# Side-chain replacements in an antibody Fv against a Halieaceae DUF2188 protein

The site on this target, a DUF2188 domain-containing protein from Halieaceae, poses a problem of mixed chemistry. Basic and acidic side chains lie close together and beside nonpolar groups, so a binder must accommodate both charges while fitting an uneven surface.

Target sequence, possibly one domain of the protein: MTDVYVVRNQLGHYWGKGKAWADGSDPRSVARFRHEDEAVNTLFELSSRDIELRGEVLAVTLSERGEPQVTPSDHPLPQEPEEDDEDAAAASGEDALSS

Starting Fv: VH: DVQLQESGPSLVKPSQTLSLTCSVTGDSVTSSSWSWIRKFPGNRLEYMGYVGFFGFTYYNPSLKSRISITRDTSKNQYYLDLNSVTTEDTATYYCANLIEFYWGQGTLVTVSA VL: DIVLTQSPATLSVTPGNSVSLSCRASQSVSNILHWYQQKSHESPRLLIKYATRLESGIPSRFSGSGSGTDFTLSINSVETEDFGMYFCQQENVRPNTFGGGTKLEIK

Co-folded model of the target and the binder:
């Protein structure tokens, strides 16, 4: 019985609501789609942004609480690229002068 | 908590374009599919369409030549444009997320000369 | 389009009694059918999703059953706060469609 669709990549990560991949440990963070073509269109767009993506659309059921029943991945998520980013410096305005 | 709020004119003249805004708080318009639904006098509900991830849309075929649903991610809003309205388009219009089942309060739009 | 036929159109009930509301689909919608309550001047409130799953925060006196074409919303021991309109909605076959509604009113 299919309730919703989700998008999973080659690492077993799921496309998330936060515009990032999630490992599936918190099903609430996984983006879900009512219709298969909606998920397919999303996968197509993701693939155009990342030539290494080998993704798939999965049909999943919802838990009693209404969350997608997905299998969490053992692969670690990539670290978010923010330790060396410049946006904190640029946000202060002083860094717009220093560069 | 996610909240949806409709805004726009309450009166539109026939042949004009009905334009409504849905303001979303507590979630991003980029994180799901966002719908418009209307309720006619007499309690008949009609699903109008959605805008989803990356701006993909679906429109009810009954409206396909007249409807446009768009979004502005910087304002966290999405919009309904319904062209060439007639008095038959008088209804309460709802923005909604039917994935997470959130609904706005609804706004009555009257089409009258 | 899938036609959802709700019956009865109006149901009068004394508080404390139990009722059942019917939704019949013109063709199978699997279990992709939802039930909403709507009171005057309020937005629709989800009660049951996917035919049988009670939404969080909804009293357990509400329950849903059915699949395919015949669906039932049951309210065990109706309370005064339950009066209002009830709609079913299907999302299995595009376009999404709604039933014509059942008005639940005090007898």
């Amino acid at each position: 019985m299919t309730d919703v669709y989700v998008v999973r990549n080659q690492l077993g990560h799921y496309w998330g609501k936060g515009k990032a991949w999630a490992d599936g440990s918190d099903p609430r963070s996984v983006a879900r789609f009512r219709h298969e073509d909606e998920a397919v269109n999303t996968l197509f767009e993701l693939s155009s942004r990342d030539i290494e993506l080998r993704g798939e659309v999965l049909a999943v059921t919802l838990s009693e609480r209404g969350e997608p029943q997905v299998t969490p991945s053992d692969h670690p998520l990539p670290q978010e690229p923010e330790e060396d980013d410049e946006d904190a410096a640029a946000a202060s305005g002083e860094d717009a002068l220093s560069s | 908590d996610v909240q949806l709020q409709e805004s726009g004119p309450s009166l539109v003249k026939p042949s004009q374009t009905l334009s409504l805004t849905c303001s979303v708080t507590g979630d991003s318009v980029t994180s799901s599919s966002w719908s418009w639904i209307r309720k006619f006098p007499g309690n008949r509900l009609e699903y109008m369409g959605y805008v989803g991830f990356f701006g993909f849309t679906y429109y009810n075929p009954s409206l396909k030549s007249r409807i446009s649903i768009t979004r502005d991610t910087s304002k966290n809003q999405y919009y309904l444009d319904l062209n060439s309205v007639t008095t038959e388009d008088t209804a309460t219009y709802y923005c909604a997320n039917l994935i997470e089942f959130y609904w706005g309060q609804g706004t009555l739009v009257t089409v009258s000369a | 389009d899938i036609v959802l036929t709700q019956s009865p159109a109006t149901l009068s009930v004394t508080p404390g009694n139990s009722v059942s509301l019917s939704c019949r689909a013109s063709q199978s919608v699997s279990n992709i059918l939802h039930w909403y309550q709507q009171k005057s001047h309020e937005s629709p409130r989800l009660l049951i999703k996917y035919a049988t799953r009670l939404e969080s925060g909804i009293p357990s006196r509400f329950s849903g059953s059915g699949s395919g074409t015949d669906f039932t919303l049951s309210i065990n021991s109706v309370e005064t706060e339950d009066f209002g309109m009830y709609f079913c909605q299907q999302e299995n076959v595009r376009p999404n469609t709604f039933g014509g509604g059942t008005k639940l009113e005090i007898k």

Binder residues are marked HC (heavy chain) or LC (light chain) and numbered sequentially along each chain, without a standard antibody scheme. Unmarked residues belong to the target. All structures and binding changes are computed, and none has been confirmed by measurement. Each variant is built on, and compared with, the best design so far.

## 1. LC I32V

LC I32V has essentially no predicted effect on binding. In CDR-L1, isoleucine only grazes T2 and R34, whereas the smaller valine rests against R34. The extra carbon appears to matter little, and isoleucine stays.

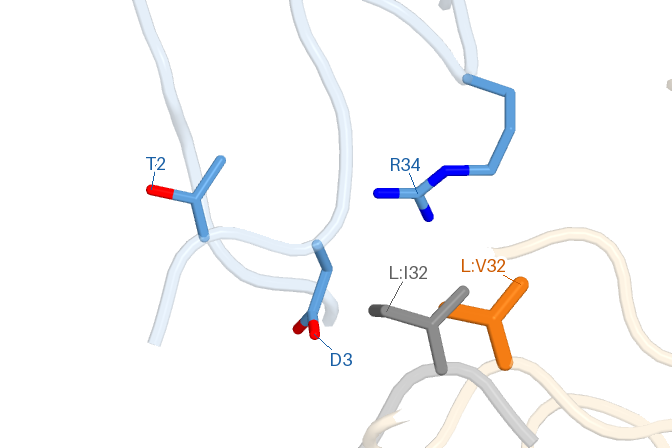
LC I32V near T2, D3 and R34, with the old side chain gray, the new one orange and target residues blue. These views use one predicted model apiece and draw its polar contacts as dashes; a bond that most other predictions lack is treated as absent in the text.

## 2. HC T30D + HC F54M + HC E100A + LC Y50F

HC T30D + HC F54M + HC E100A + LC Y50F probably brings a large loss in modelled affinity. Originally, HC T30 touches K19, and HC F54 covers T42, E45, L46 and R49 on the target helix. HC E100 forms salt bridges with K17 and R32, while LC Y50 contacts D3, R34 and L62 and hydrogen-bonds to R34.

The variant cannot be placed reliably and is discarded. It removes an aromatic ring, a carboxylate and a hydroxyl from these contacts, but no single replacement can be blamed.

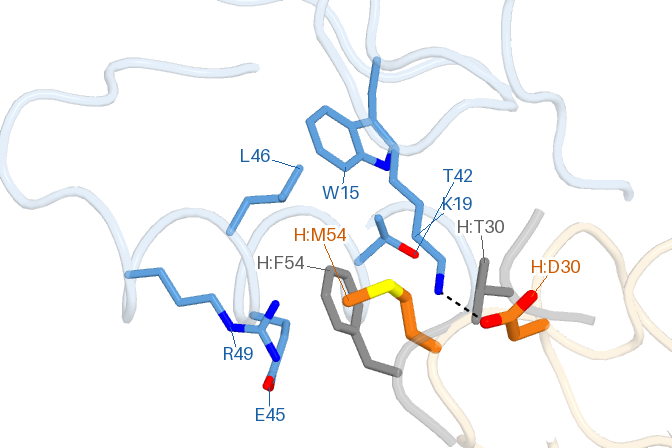
HC F54M and HC T30D with W15, K19, T42, E45, L46 and R49.

## 3. LC E91K

In the LC E91K variant, the predicted hold on the target is far weaker. The CDR-L3 glutamate lies against R34 and forms a salt bridge with it. Lysine yields no dependable binding geometry, plausibly because it turns this attraction into repulsion. Glutamate is retained.

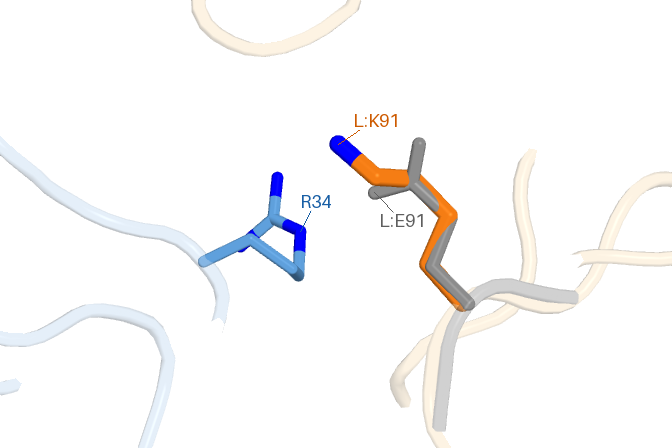
LC E91K beside R34, with the variant laid onto the earlier design's pose.

## 4. HC T30S

Modelled binding after HC T30S moves neither up nor down. Without its methyl group, this CDR-H1 residue loosens its contact with K19, while the HC L98 backbone gains a hydrogen bond to R34. These changes may offset each other, or both may be minor. Threonine stays.

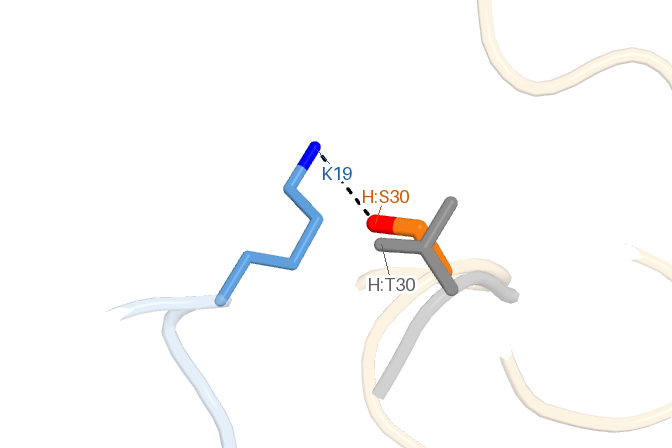
HC T30S beside K19.

## 5. LC E91R

LC E91R leads to a severe predicted impairment. The salt bridge to R34 is again removed, and the complex has no well-defined arrangement. Since arginine fares like lysine, positive charge facing R34 is the likely shared cause, although both are also longer than glutamate. The variant is dropped.

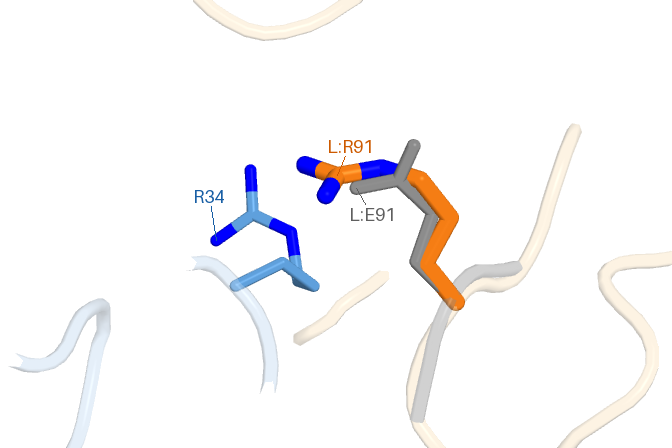
LC E91R beside R34, with the variant laid onto the earlier design's pose.

## 6. LC Y50W

The computed verdict on LC Y50W is a probable steep loss in affinity. The CDR-L2 tyrosine sits among D3, R34 and L62 and hydrogen-bonds to R34. Tryptophan is bulkier and lacks the hydroxyl, and either difference could explain why the model finds no convincing fit. Tyrosine is kept.

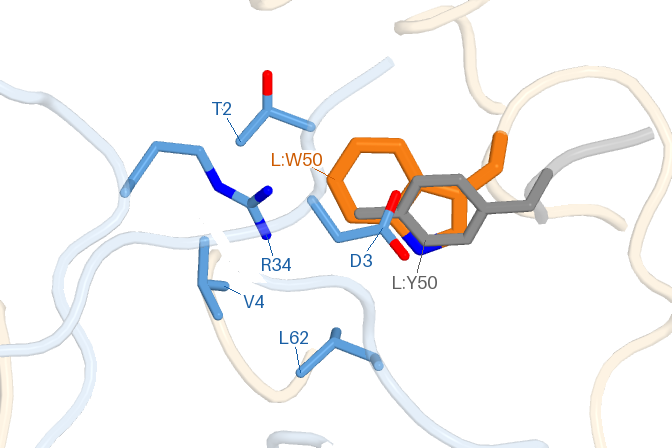
LC Y50W among T2, D3, V4, R34 and L62.

## 7. HC F53I

With HC F53I, the binder is expected to hold the target much more weakly. The CDR-H2 phenylalanine lies against A31 and F33, whereas the isoleucine variant's placement is uncertain. Hydrophobicity alone seems insufficient, and a shorter, β-branched side chain may fail to reach across this patch. Phenylalanine remains.

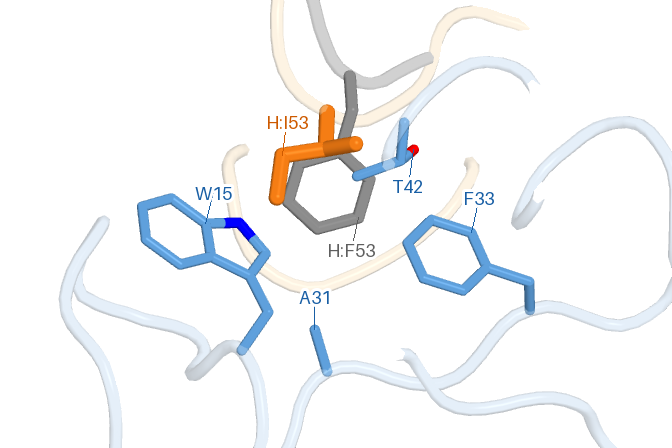
HC F53I near W15, A31, F33 and T42.

## 8. HC S31A

Predicted binding stays level after HC S31A. Serine and alanine both touch K17 from CDR-H1, suggesting that the serine hydroxyl contributes little. The replacement is not adopted.

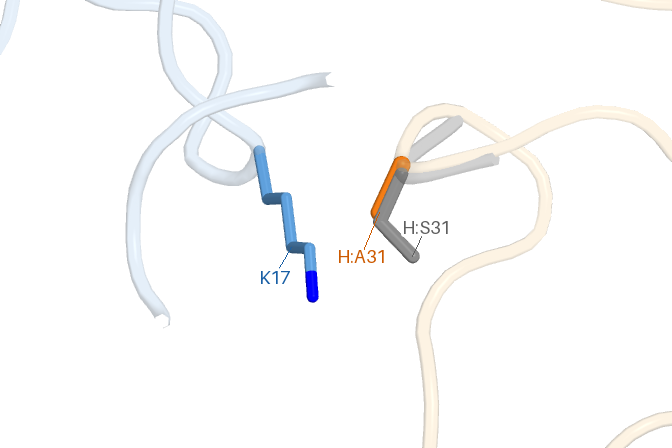
HC S31A beside K17, with the old binder laid onto the new pose.

## 9. HC S31D

HC S31D produces a predicted enhancement of binding. Aspartate preserves the contact with K17 and adds a hydrogen bond to the G18 backbone. A carboxylate accepts hydrogen bonds well and suits a lysine-rich neighbourhood, which may explain why it helps where alanine does not. This variant becomes the best design so far.

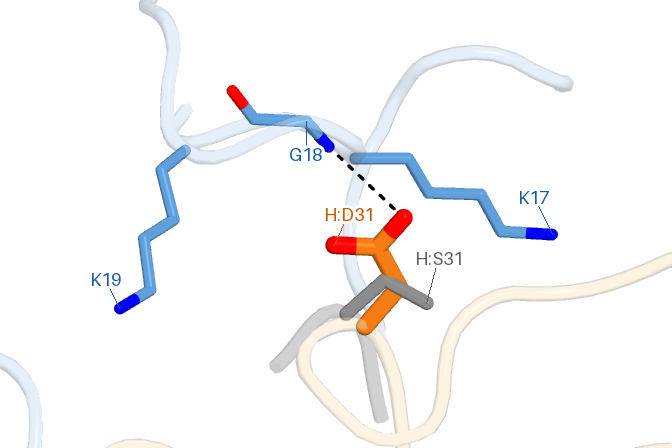
HC S31D with K17, G18 and K19.

## 10. HC T30S

HC T30S, now next to HC D31, probably makes no real difference to computed affinity. Serine again only skims K19, which threonine contacts more fully. That contact seems to carry little weight, and threonine is retained.

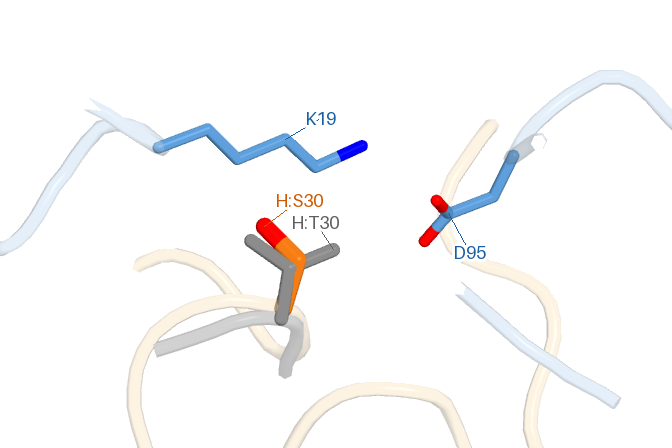
HC T30S with K19 and D95.

## 11. HC I99L

In the HC I99L variant, the modelled hold is stronger. At this CDR-H3 position, isoleucine contacts R32, while leucine reaches both R32 and R34. Elsewhere, HC F56 loses contact with E45.

Branching farther from the backbone may let leucine fit better against the arginines' nonpolar stems. The R34 contact is an uncertain explanation, however, because isoleucine also makes it in the starting design. Leucine is carried forward.

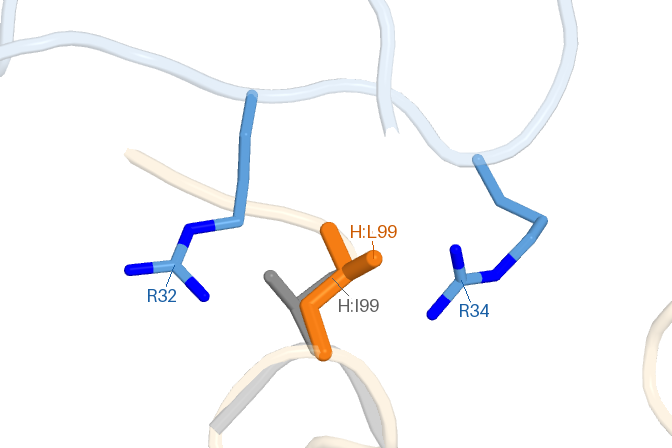
HC I99L with R32 and R34, with the old binder laid onto the new pose.

## 12. HC E100D

According to the model, HC E100D moves binding upward. Glutamate at this CDR-H3 position pairs with K17 and R32, but the shorter aspartate pairs only with R32. HC D27 also loses a salt bridge to K17. Meanwhile, HC F56 regains E45, and D87 in the target's acidic tail forms a salt bridge with HC R71 and a hydrogen bond with HC T73.

The local contacts do not explain the gain, though a shorter side chain has less flexibility to lose on binding. Aspartate joins the best design so far.

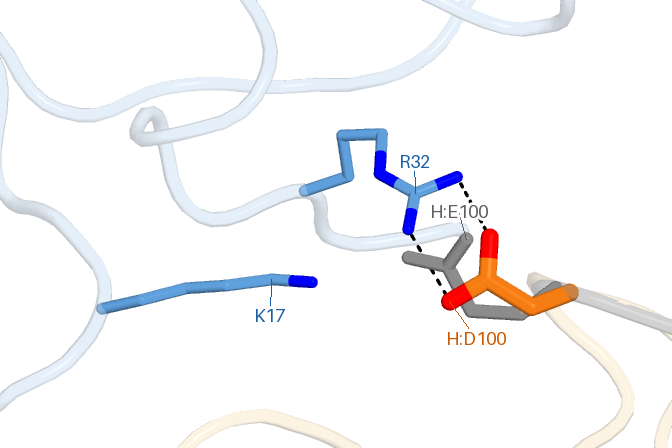
HC E100D with K17 and R32.

## 13. LC R94L

LC R94L has no net effect on predicted binding. The CDR-L3 arginine touches H35 and forms salt bridges with D37 and E38, while leucine keeps only the H35 contact. E38 also exchanges a hydrogen bond with HC Y50 for one with HC S33. The salt bridges thus appear dispensable in this setting, but arginine stays.

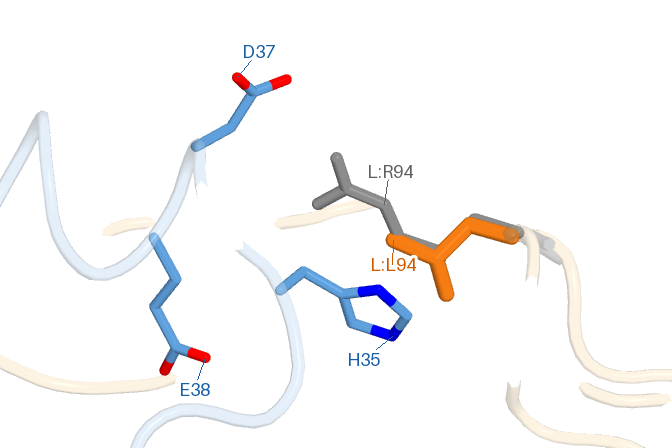
LC R94L with H35, D37 and E38.

## 14. HC Y50K + HC G55D + HC Y58D + LC R94K

HC Y50K + HC G55D + HC Y58D + LC R94K gives a probable gain in computed affinity. In CDR-H2, HC K50 forms a salt bridge with E38 in place of tyrosine's hydrogen bond and close contact. Neither residue at HC 55 engages the target steadily. HC D58 brings a like charge near E38, where tyrosine had no lasting contact. LC K94 preserves arginine's contacts with H35, D37 and E38.

Elsewhere, HC F53 gains K19, HC F54 gains W15, and the D87 contacts disappear. The new charge pair is a plausible contributor, but no replacement is tested alone, and the gain may come despite HC D58. The whole set is carried forward.

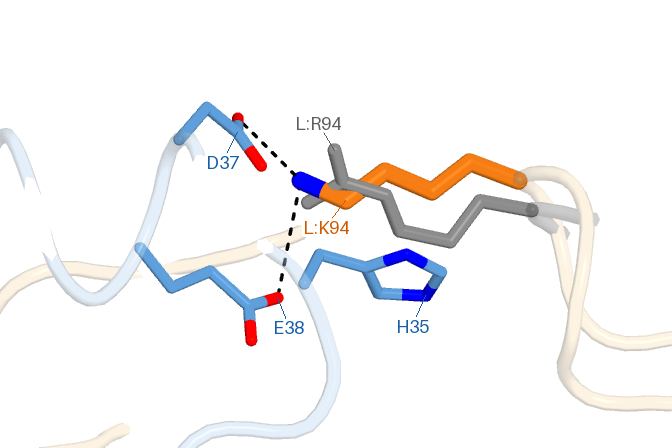
LC R94K with H35, D37 and E38.

## 15. HC T30S

With HC T30S on this background, the predicted hold is unchanged. The K19 contact thins once more, reinforcing the inference that the threonine methyl group adds little. The replacement is not kept.

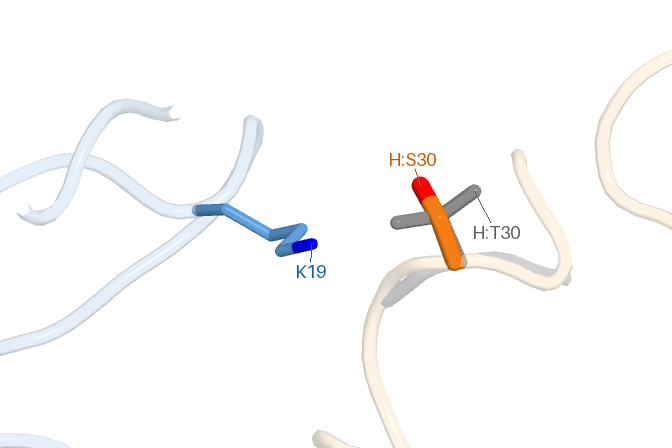
HC T30S beside K19.

## 16. LC V93T

Computed binding neither rises nor falls after LC V93T. Valine and the similarly shaped threonine both just brush H35 from CDR-L3, so the added hydroxyl apparently finds no useful partner. Valine remains.

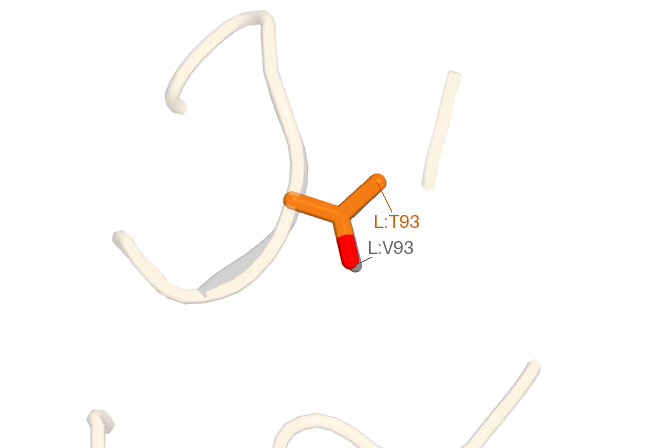
LC V93T, with no target residue close enough to be drawn.

## 17. HC T30P + HC F53M + LC N31R + LC K49Y

HC T30P + HC F53M + LC N31R + LC K49Y leaves predicted binding about the same. HC P30 loosens the K19 contact. HC M53 keeps phenylalanine's contacts with W15, A31 and F33 but loses K19. LC R31 still touches M1 and adds a salt bridge to D3. In the framework, LC Y49 grazes E64, as lysine does, and also G66.

Elsewhere, HC F56 shifts from E45 toward D37 and E38, HC F54 loses W15, HC D58 no longer crowds E38, and LC Y50 hydrogen-bonds to the D3 backbone. Gains and losses may cancel. Methionine's length and flexibility could explain why it is tolerated here when isoleucine is not, although the backgrounds differ. The set is not adopted.

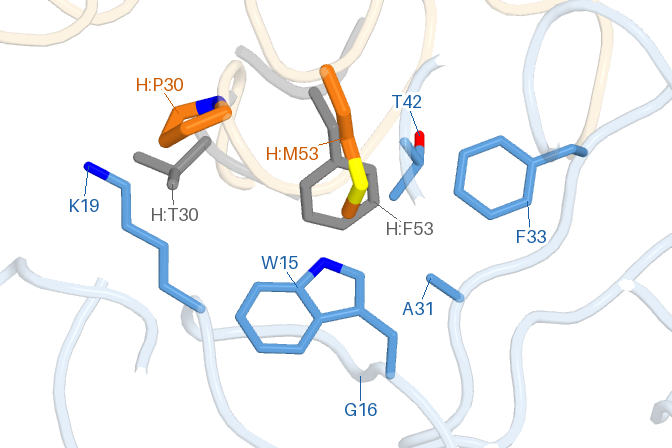
HC F53M and HC T30P with W15, G16, K19, A31, F33 and T42.

## What the predictions favor

The best design overall is variant 14, carrying HC S31D + HC Y50K + HC G55D + HC Y58D + HC I99L + HC E100D + LC R94K. It is predicted to bind far better than the starting Fv, and its interface is modelled with confidence.

Final Fv: VH: DVQLQESGPSLVKPSQTLSLTCSVTGDSVTDSSWSWIRKFPGNRLEYMGKVGFFDFTDYNPSLKSRISITRDTSKNQYYLDLNSVTTEDTATYYCANLLDFYWGQGTLVTVSA VL: DIVLTQSPATLSVTPGNSVSLSCRASQSVSNILHWYQQKSHESPRLLIKYATRLESGIPSRFSGSGSGTDFTLSINSVETEDFGMYFCQQENVKPNTFGGGTKLEIK

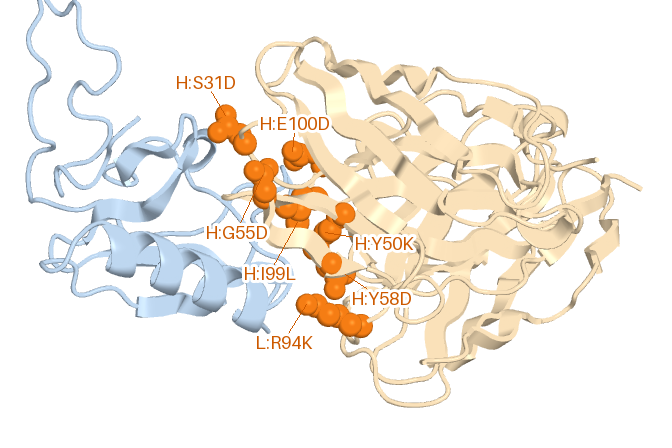
The whole final complex, with the target pale blue, the binder pale orange and side chains that differ from the start as orange spheres.

Against the target's basic residues, the predictions favor acidic side chains: LC E91 at R34, HC D100 at R32, and HC D31 beside K17 and the G18 backbone. They also favor leucine at HC 99 against R32, and retaining LC Y50 between R34 and L62.

The nonpolar contacts come largely from HC F53, against W15, A31 and F33, and HC F54, against W15 and the helix around L46. HC 53 seems to need a large hydrophobic side chain with sufficient reach. The target's acids are met by HC K50 at E38, LC R53 at D3, and LC K94 at D37 and E38, although none of these charges is individually shown to be necessary.

HC 30, LC 32 and LC 93 tolerate the conservative replacements tried. The predictions argue most clearly against a positive charge at LC 91, tryptophan at LC 50 and isoleucine at HC 53.